Side-chain replacements in a minibinder against a bacterial DUF2383 domain-containing protein

The chemical problem at this site was one of mixed surfaces. The target, a bacterial DUF2383 domain-containing protein, presented helices on which nonpolar side chains lay close to acidic and basic ones. A binder had to cover the greasy parts without stripping water from charges it could not pair. Every structure here was computed, and each stated effect on binding came from a calculation on the interface rather than an experiment.

Target sequence: MTKENIDNIQDLLVRVIDSAEGYAECAEEAKNTRFEKLFEGKAQERREFAVEIRNYLREHDKDVENDSSLLAGAHRLYVDLKSKISNDDEGILEEIIRGESKLVEKYEDTIPGIDPQYSILQTLKKQHSKVSQDLSEAKTMEKAA

Starting binder, 63 residues: MTEELKKFYENLPEEYKKAFEALYKLFKKAFKNYGDLSDEEFDEFFEKFFKAYMEIEELAKNQ

Each trial made one or two replacements in the working design, meaning the best binder up to that point, and was judged against it.

Trial 1 combined I56M and E57T in the binder's third helix, and the variant was predicted to be less able to bind. Ile56 had rested against the target's Ile17, Arg47, Ala50 and Val51, while Glu57 had formed salt bridges with target Arg54 and Arg58. The variant could not be placed reliably, so its contacts were unknown. Threonine cannot supply the lost charge and methionine may have fitted poorly, but the two effects could not be separated.

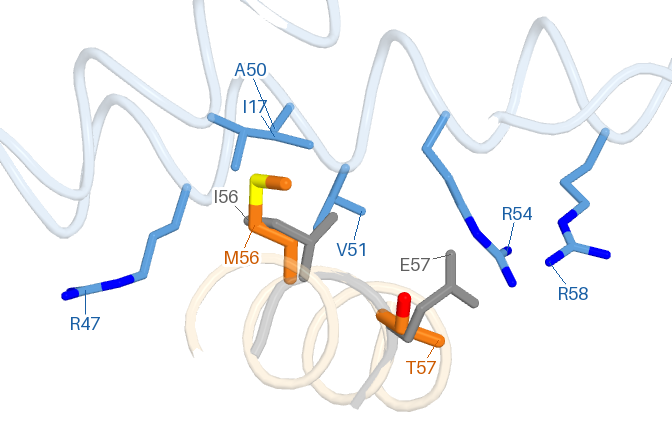
I56M and E57T laid onto the earlier pose near target Ile17, Val51, Arg54 and Arg58, with old side chains gray, new ones orange and target residues blue. Only one of the repeated predictions is pictured each time, with dashes for its possible hydrogen bonds; the text goes by what most predictions agree on, which may be fewer bonds.

Trial 2 made L23Q and Y34E in the second helix, which likely favored complex formation by a large margin. Binder position 23 moved its contact from target Leu70 to Leu71. Tyr34 had leaned on target Tyr78 and made a backbone hydrogen bond to it, whereas Glu34 lay against target Val79. In the binder's third helix, Glu57 and Ala60 gained packing against target Arg54 and Val51, respectively, although binder Asp36 lost packing against target Lys82. The binder may have seated better overall, but neither replacement could be credited alone. Both entered the working design.

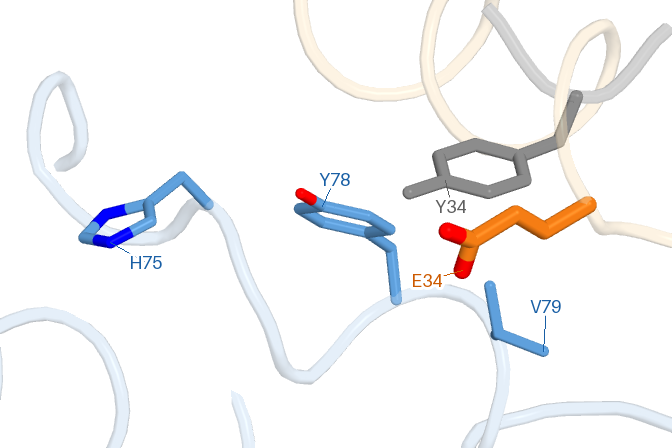
Y34E beside target His75, Tyr78 and Val79.

In trial 3, with Y16R and E57D in place, the binder was expected to bind much more loosely. Tyr16, in the second helix, had lacked a steady partner, and Arg16 formed a salt bridge with target Glu65. Asp57 kept both bridges to the target arginines but lost the packing against Arg54, and its nearby like charge became target Glu65 instead of Asp67. The binder also shifted, pulling its Phe49 off target Ile17 and its Leu59 off target Arg47. The extra ion pair apparently did not pay for that disturbance.

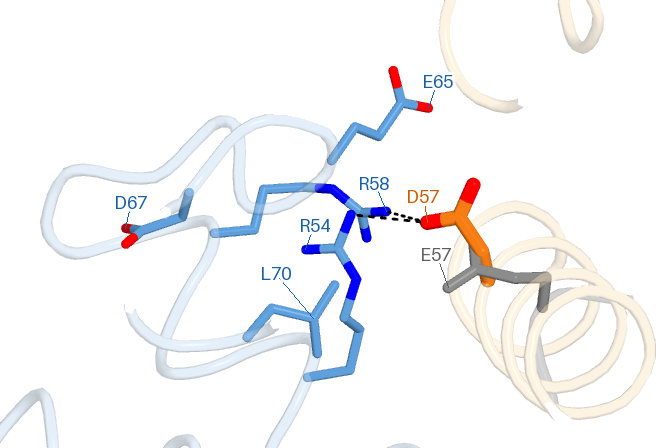
E57D among target Arg54, Arg58, Glu65 and Asp67.

Trial 4, A22N with E55Q, was a probable impairment, and a large one. Ala22 in the second helix had sat against target Ser68, whereas Asn22 only grazed target Glu65 and Asp67. In the third helix, the salt bridge from Glu55 to target Arg47 became a hydrogen bond from Gln55. The pair thus gave up a close fit and a charge interaction together, and this trial could not apportion the loss.

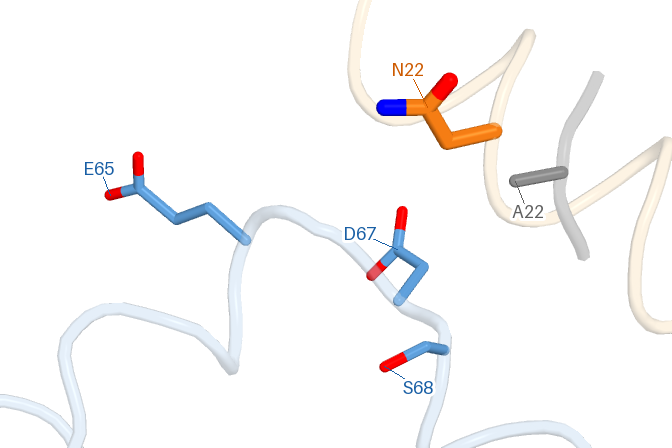
A22N near target Glu65, Asp67 and Ser68.

For K18Q with I56V in trial 5, the predicted affinity improved. Lys18 in the second helix had only brushed target Ser68, and Gln18 settled against it. Val56, one carbon smaller than isoleucine, let go of target Ile17 but kept Arg47, Ala50 and Val51, while binder Glu55 added packing against that same arginine. A smaller branched residue may have let the helix sit more comfortably, though the glutamine could equally have been responsible. Both were carried forward.

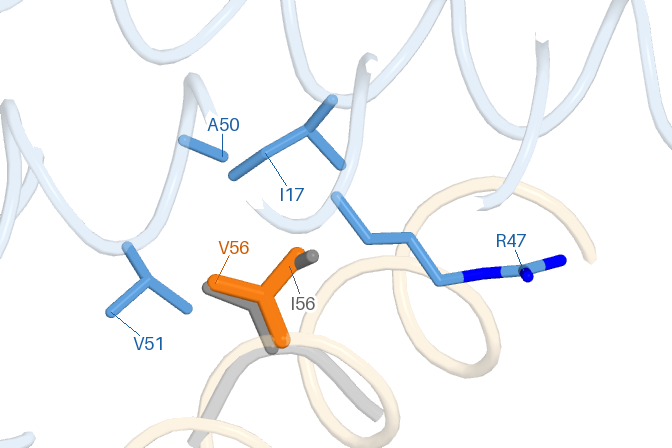
I56V with target Ile17, Arg47, Ala50 and Val51.

The A22Y and E55R variant of trial 6 was computed to leave the binder less able to bind. Despite its size, Tyr22 made only glancing contact with target Ser68, where alanine had fitted closely. Arg55 still lay along target Arg47, but two positive charges now stood where the salt bridge had been. Either bulk or repulsion could have contributed.

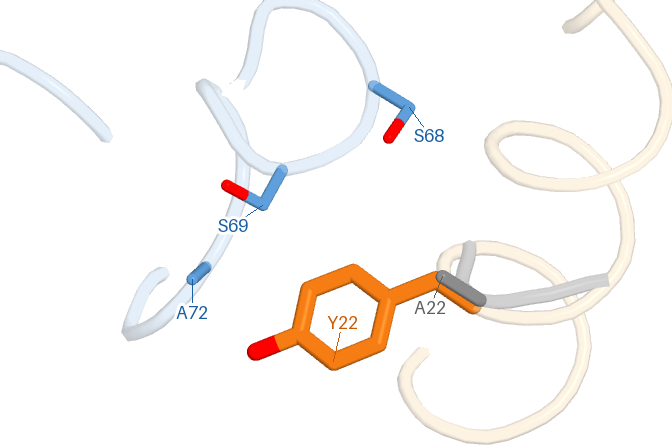
A22Y next to target Ser68, Ser69 and Ala72.

Trial 7 introduced F27M and L59F, which likely disfavored complex formation. In the second helix, Phe27 had covered target Val14, and Met27 met target Ala74 instead. Near the end of the third helix, Leu59 had spanned target Arg47, Glu48 and Val51, while Phe59 kept only the latter two. Binder Gln23 and Tyr53 gained hydrogen bonds, to the target's Ser68 backbone and Asp67 respectively, but these seemingly did not make up for the altered nonpolar fit.

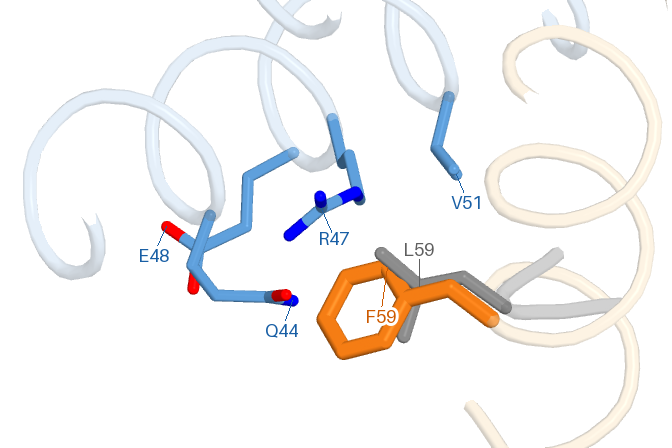
L59F facing target Gln44, Arg47, Glu48 and Val51.

Once A30Y and L59K were introduced in trial 8, the binder was predicted to bind far more loosely. Ala30 in the second helix had no persistent contact, while Leu59 covered target Val51 and its neighbors. No dependable arrangement of the complex emerged. Lysine would have brought positive charge close to target Arg47, and tyrosine may have needed room that was not there, but both ideas remained conjecture.

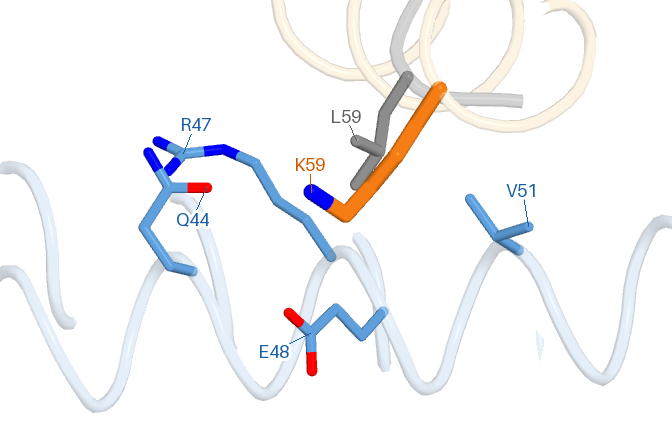
L59K with target Gln44, Arg47, Glu48 and Val51.

Trial 9, E55K alone, was a probable wash. Lys55 lost the salt bridge and put a like charge near target Arg47, yet still lay against that residue. Binder Lys48 also slipped off target Glu21. Tolerance of a full charge reversal suggested that the bridge was worth little, as is common for ion pairs open to water. It also cast suspicion on position 22 in trials 4 and 6. The working design kept Glu55.

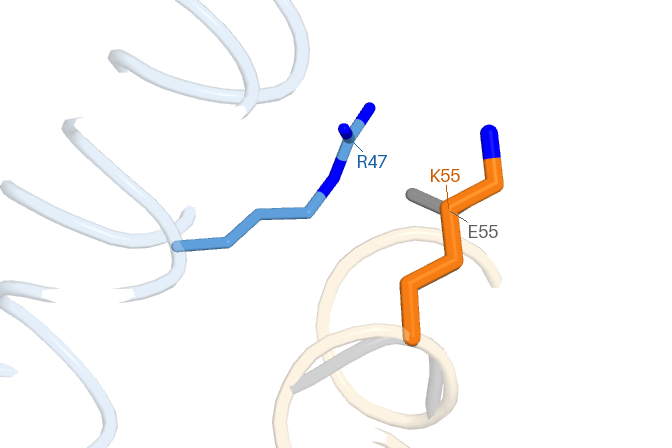
E55K beside target Arg47.

For Y53K in trial 10, the computed affinity declined sharply. Tyr53, in the third helix, had pressed against target Ile17 and hydrogen-bonded to the backbone of target Asp67. With lysine there, the binder could not be positioned with any certainty. Since this was a single replacement, the loss belonged to position 53, probably because a flexible, charged chain was a poor substitute for a ring covering nonpolar surface.

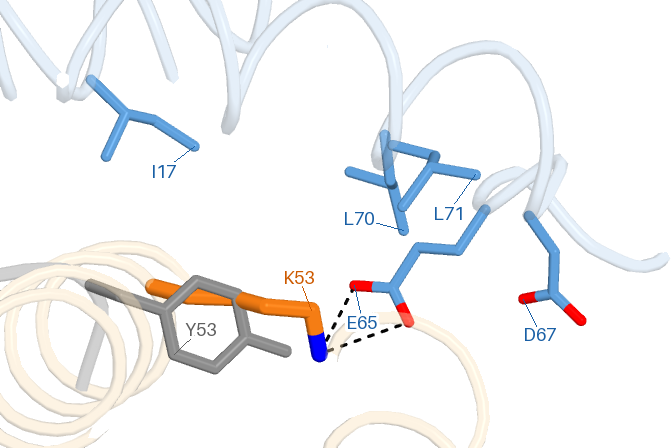
Y53K near target Ile17, Asp67, Leu70 and Leu71.

Trial 11 paired F45S and K48Y in the third helix, and the binder was predicted to be about as able to bind as before. Phe45 had only skimmed target Asp18, and Ser45 scarcely reached target Leu81. Tyr48 gave up lysine's salt bridge to target Glu25 but preserved the contact with Glu21, which binder Ala52 now touched too. Both positions seemed tolerant in this setting, although opposing effects could have cancelled. Neither replacement was kept.

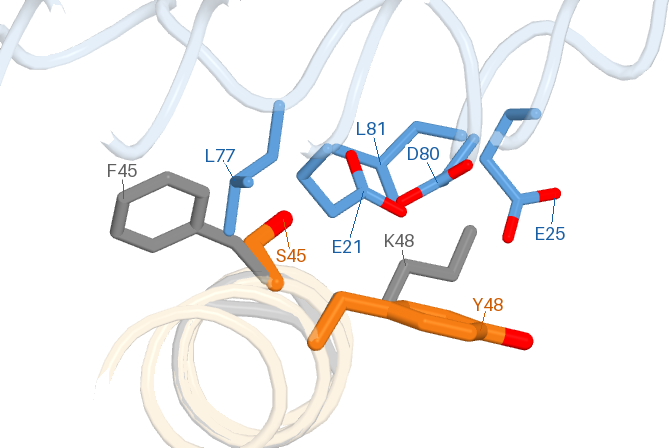
F45S and K48Y, with the old binder laid onto the new pose, near target Glu21, Glu25 and Leu81.

In trial 12, L26R with E55Q likely disfavored complex formation strongly. Leu26 in the second helix had rested on target Ala72, whereas Arg26 reached to target Asp67 and formed a salt bridge. Gln55 stayed against target Arg47 without the ion pair. Because position 55 had tolerated lysine, losing the leucine was the more plausible cause, though glutamine was never tested alone.

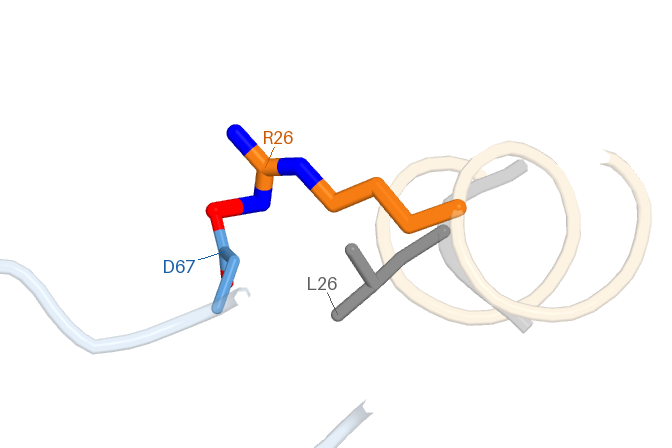
L26R and target Asp67, with the old binder laid onto the new pose.

With L37I in trial 13, the binder was modelled as binding more tightly. This residue lay in the loop between the second and third helices. Leucine had hardly reached target Ser86, but isoleucine nestled against target Lys82 and Ile85. Binder Glu34 gained a backbone hydrogen bond to that lysine, and binder Ala52 came against target Glu21. As the two side chains are isomers, the benefit presumably came from shape, with branching nearer the backbone suiting this loop. Ile37 joined the working design.

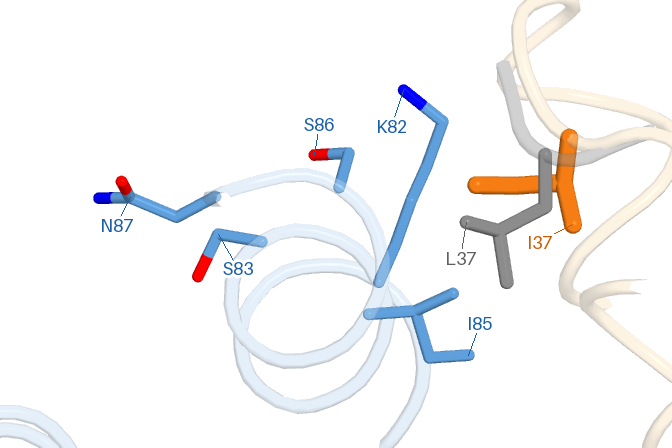
L37I alongside target Lys82, Ile85 and Ser86.

Trial 14, A52Y, was a probable impairment of large size. Ala52 in the third helix had fitted against target Glu21, and the tyrosine variant yielded no trustworthy bound structure. When a methyl group already touches the target, there is often little space to spare, so crowding by the ring was the simplest inference.

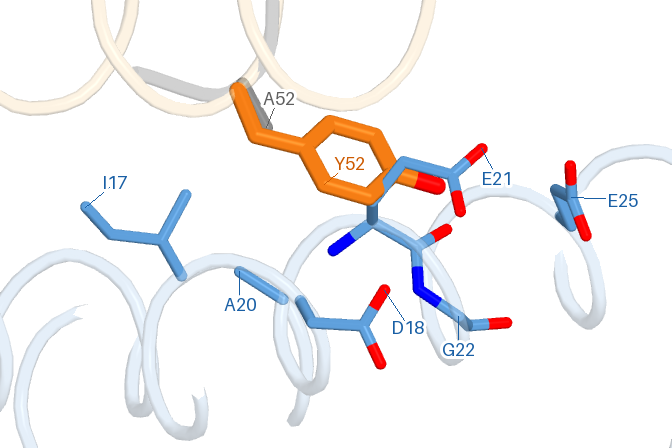
A52Y laid onto the earlier pose, by target Ile17, Asp18, Glu21 and Glu25.

For E34L with Y53G in trial 15, the expected affinity fell steeply. Glu34 had engaged target Lys82 through packing and a backbone hydrogen bond, and Tyr53 had covered target Ile17. Where the variant would sit was uncertain. Glycine removed the ring and tends to destabilize helices, which fitted the earlier sensitivity of position 53. Removing an acid beside the target's lysine may also have cost something.

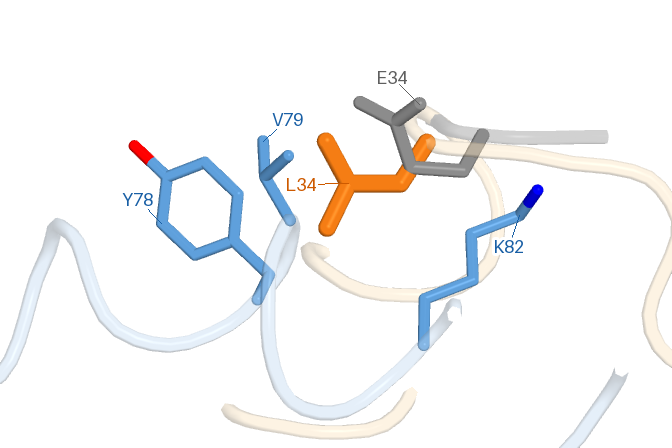
E34L laid onto the earlier pose, near target Tyr78, Val79 and Lys82.

The Y53W and A60L variant of trial 16 was predicted to be much less able to bind. Trp53 kept target Ile17 and added Glu65. Ala60, late in the third helix, had touched target Val51 and Arg54, while Leu60 met Arg54, Asn55 and Arg58. The binder moved, and despite some fresh contacts its Gln23, Phe27 and Phe31 lost target Leu71, Val14 and Lys82, respectively. One or both larger side chains may have levered the second helix out of position.

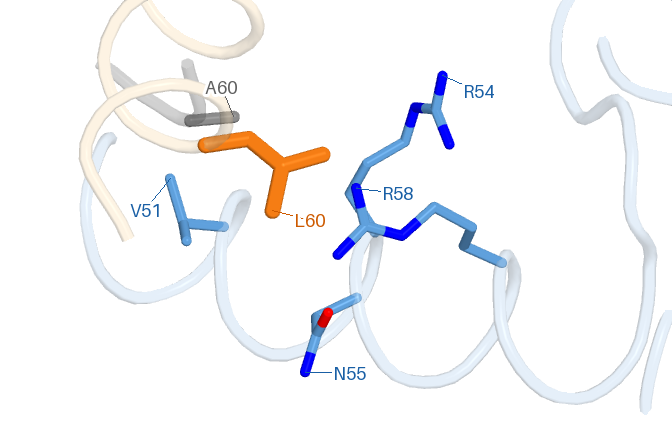
A60L against target Val51, Arg54, Asn55 and Arg58.

Trial 17 made E57R and L59K, which likely worked heavily against complex formation. Glu57 had paired with target Arg54 and Arg58, and Leu59 had lain across target Arg47, Glu48 and Val51. The calculation settled on no convincing placement. Repulsion was a reasonable explanation, since both new positive charges would have faced an arginine-rich stretch of the target, but neither was tested separately.

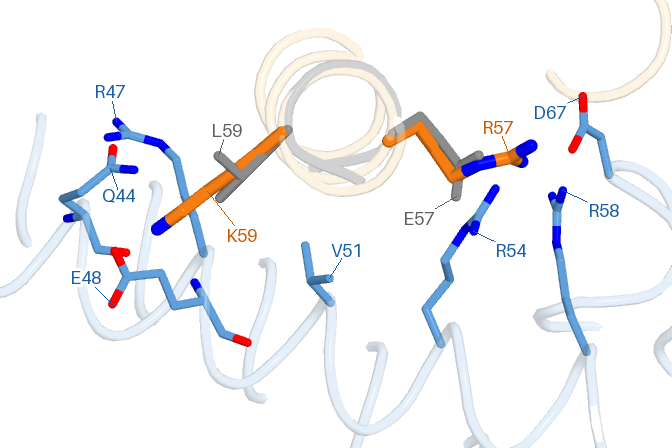
E57R and L59K laid onto the earlier pose, opposite target Arg47, Val51, Arg54 and Arg58.

With A22L in trial 18, the binder was expected to bind more loosely. Ala22 by then had only a faint contact with target Ser68, and Leu22 had a similarly faint one with target Asp67, while binder Ala30 picked up target His75. These contacts did not explain the decline, though it agreed with the other trials that enlarged position 22.

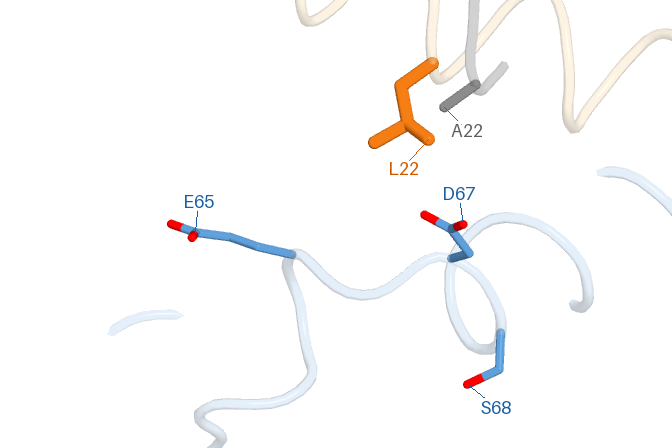
A22L near target Glu65, Asp67 and Ser68.

The best design overall was therefore the one from trial 13, carrying K18Q, L23Q, Y34E, L37I and I56V. It was predicted to bind far better than the start, and its interface was modelled with confidence.

Final sequence: MTEELKKFYENLPEEYKQAFEAQYKLFKKAFKNEGDISDEEFDEFFEKFFKAYMEVEELAKNQ

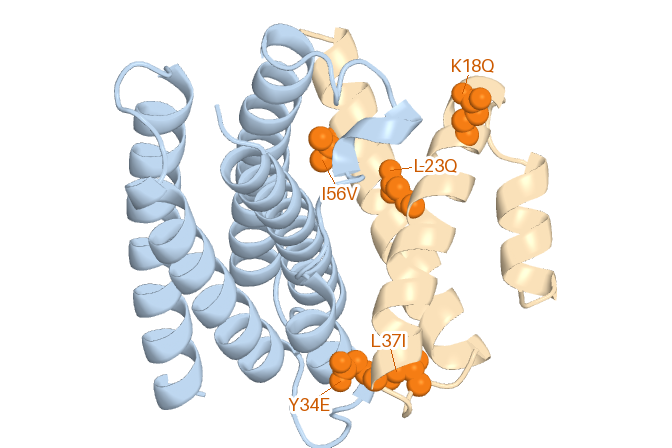
The final complex, with the target pale blue, the binder pale orange and side chains that differ from the start as orange spheres.

The predictions favored a binder that covered the target's nonpolar surface with aromatic rings. Binder Phe27, Phe49 and Tyr53 together met target Val14, Ile17, Leu71 and Leu77, while binder Phe31 and the seemingly more dispensable Phe45 met target Leu81 and Ile85. Single replacements gave the clearest support to tyrosine at binder position 53, a small residue at 52 and 22, and isoleucine at 37. Glutamines at 18 and 23, glutamate at 34 and valine at 56 were favored only as members of pairs.

Facing the target's arginine-rich helix, the predictions preferred glutamate at binder position 57, leucine at 59 and alanine at 60, again on paired evidence, while charge at 48 and 55 seemed to matter less. They disfavored variants with positive charge at 53, 57 or 59, and with bulk where alanine already reached the target. New salt bridges did not rescue variants that lost existing packing.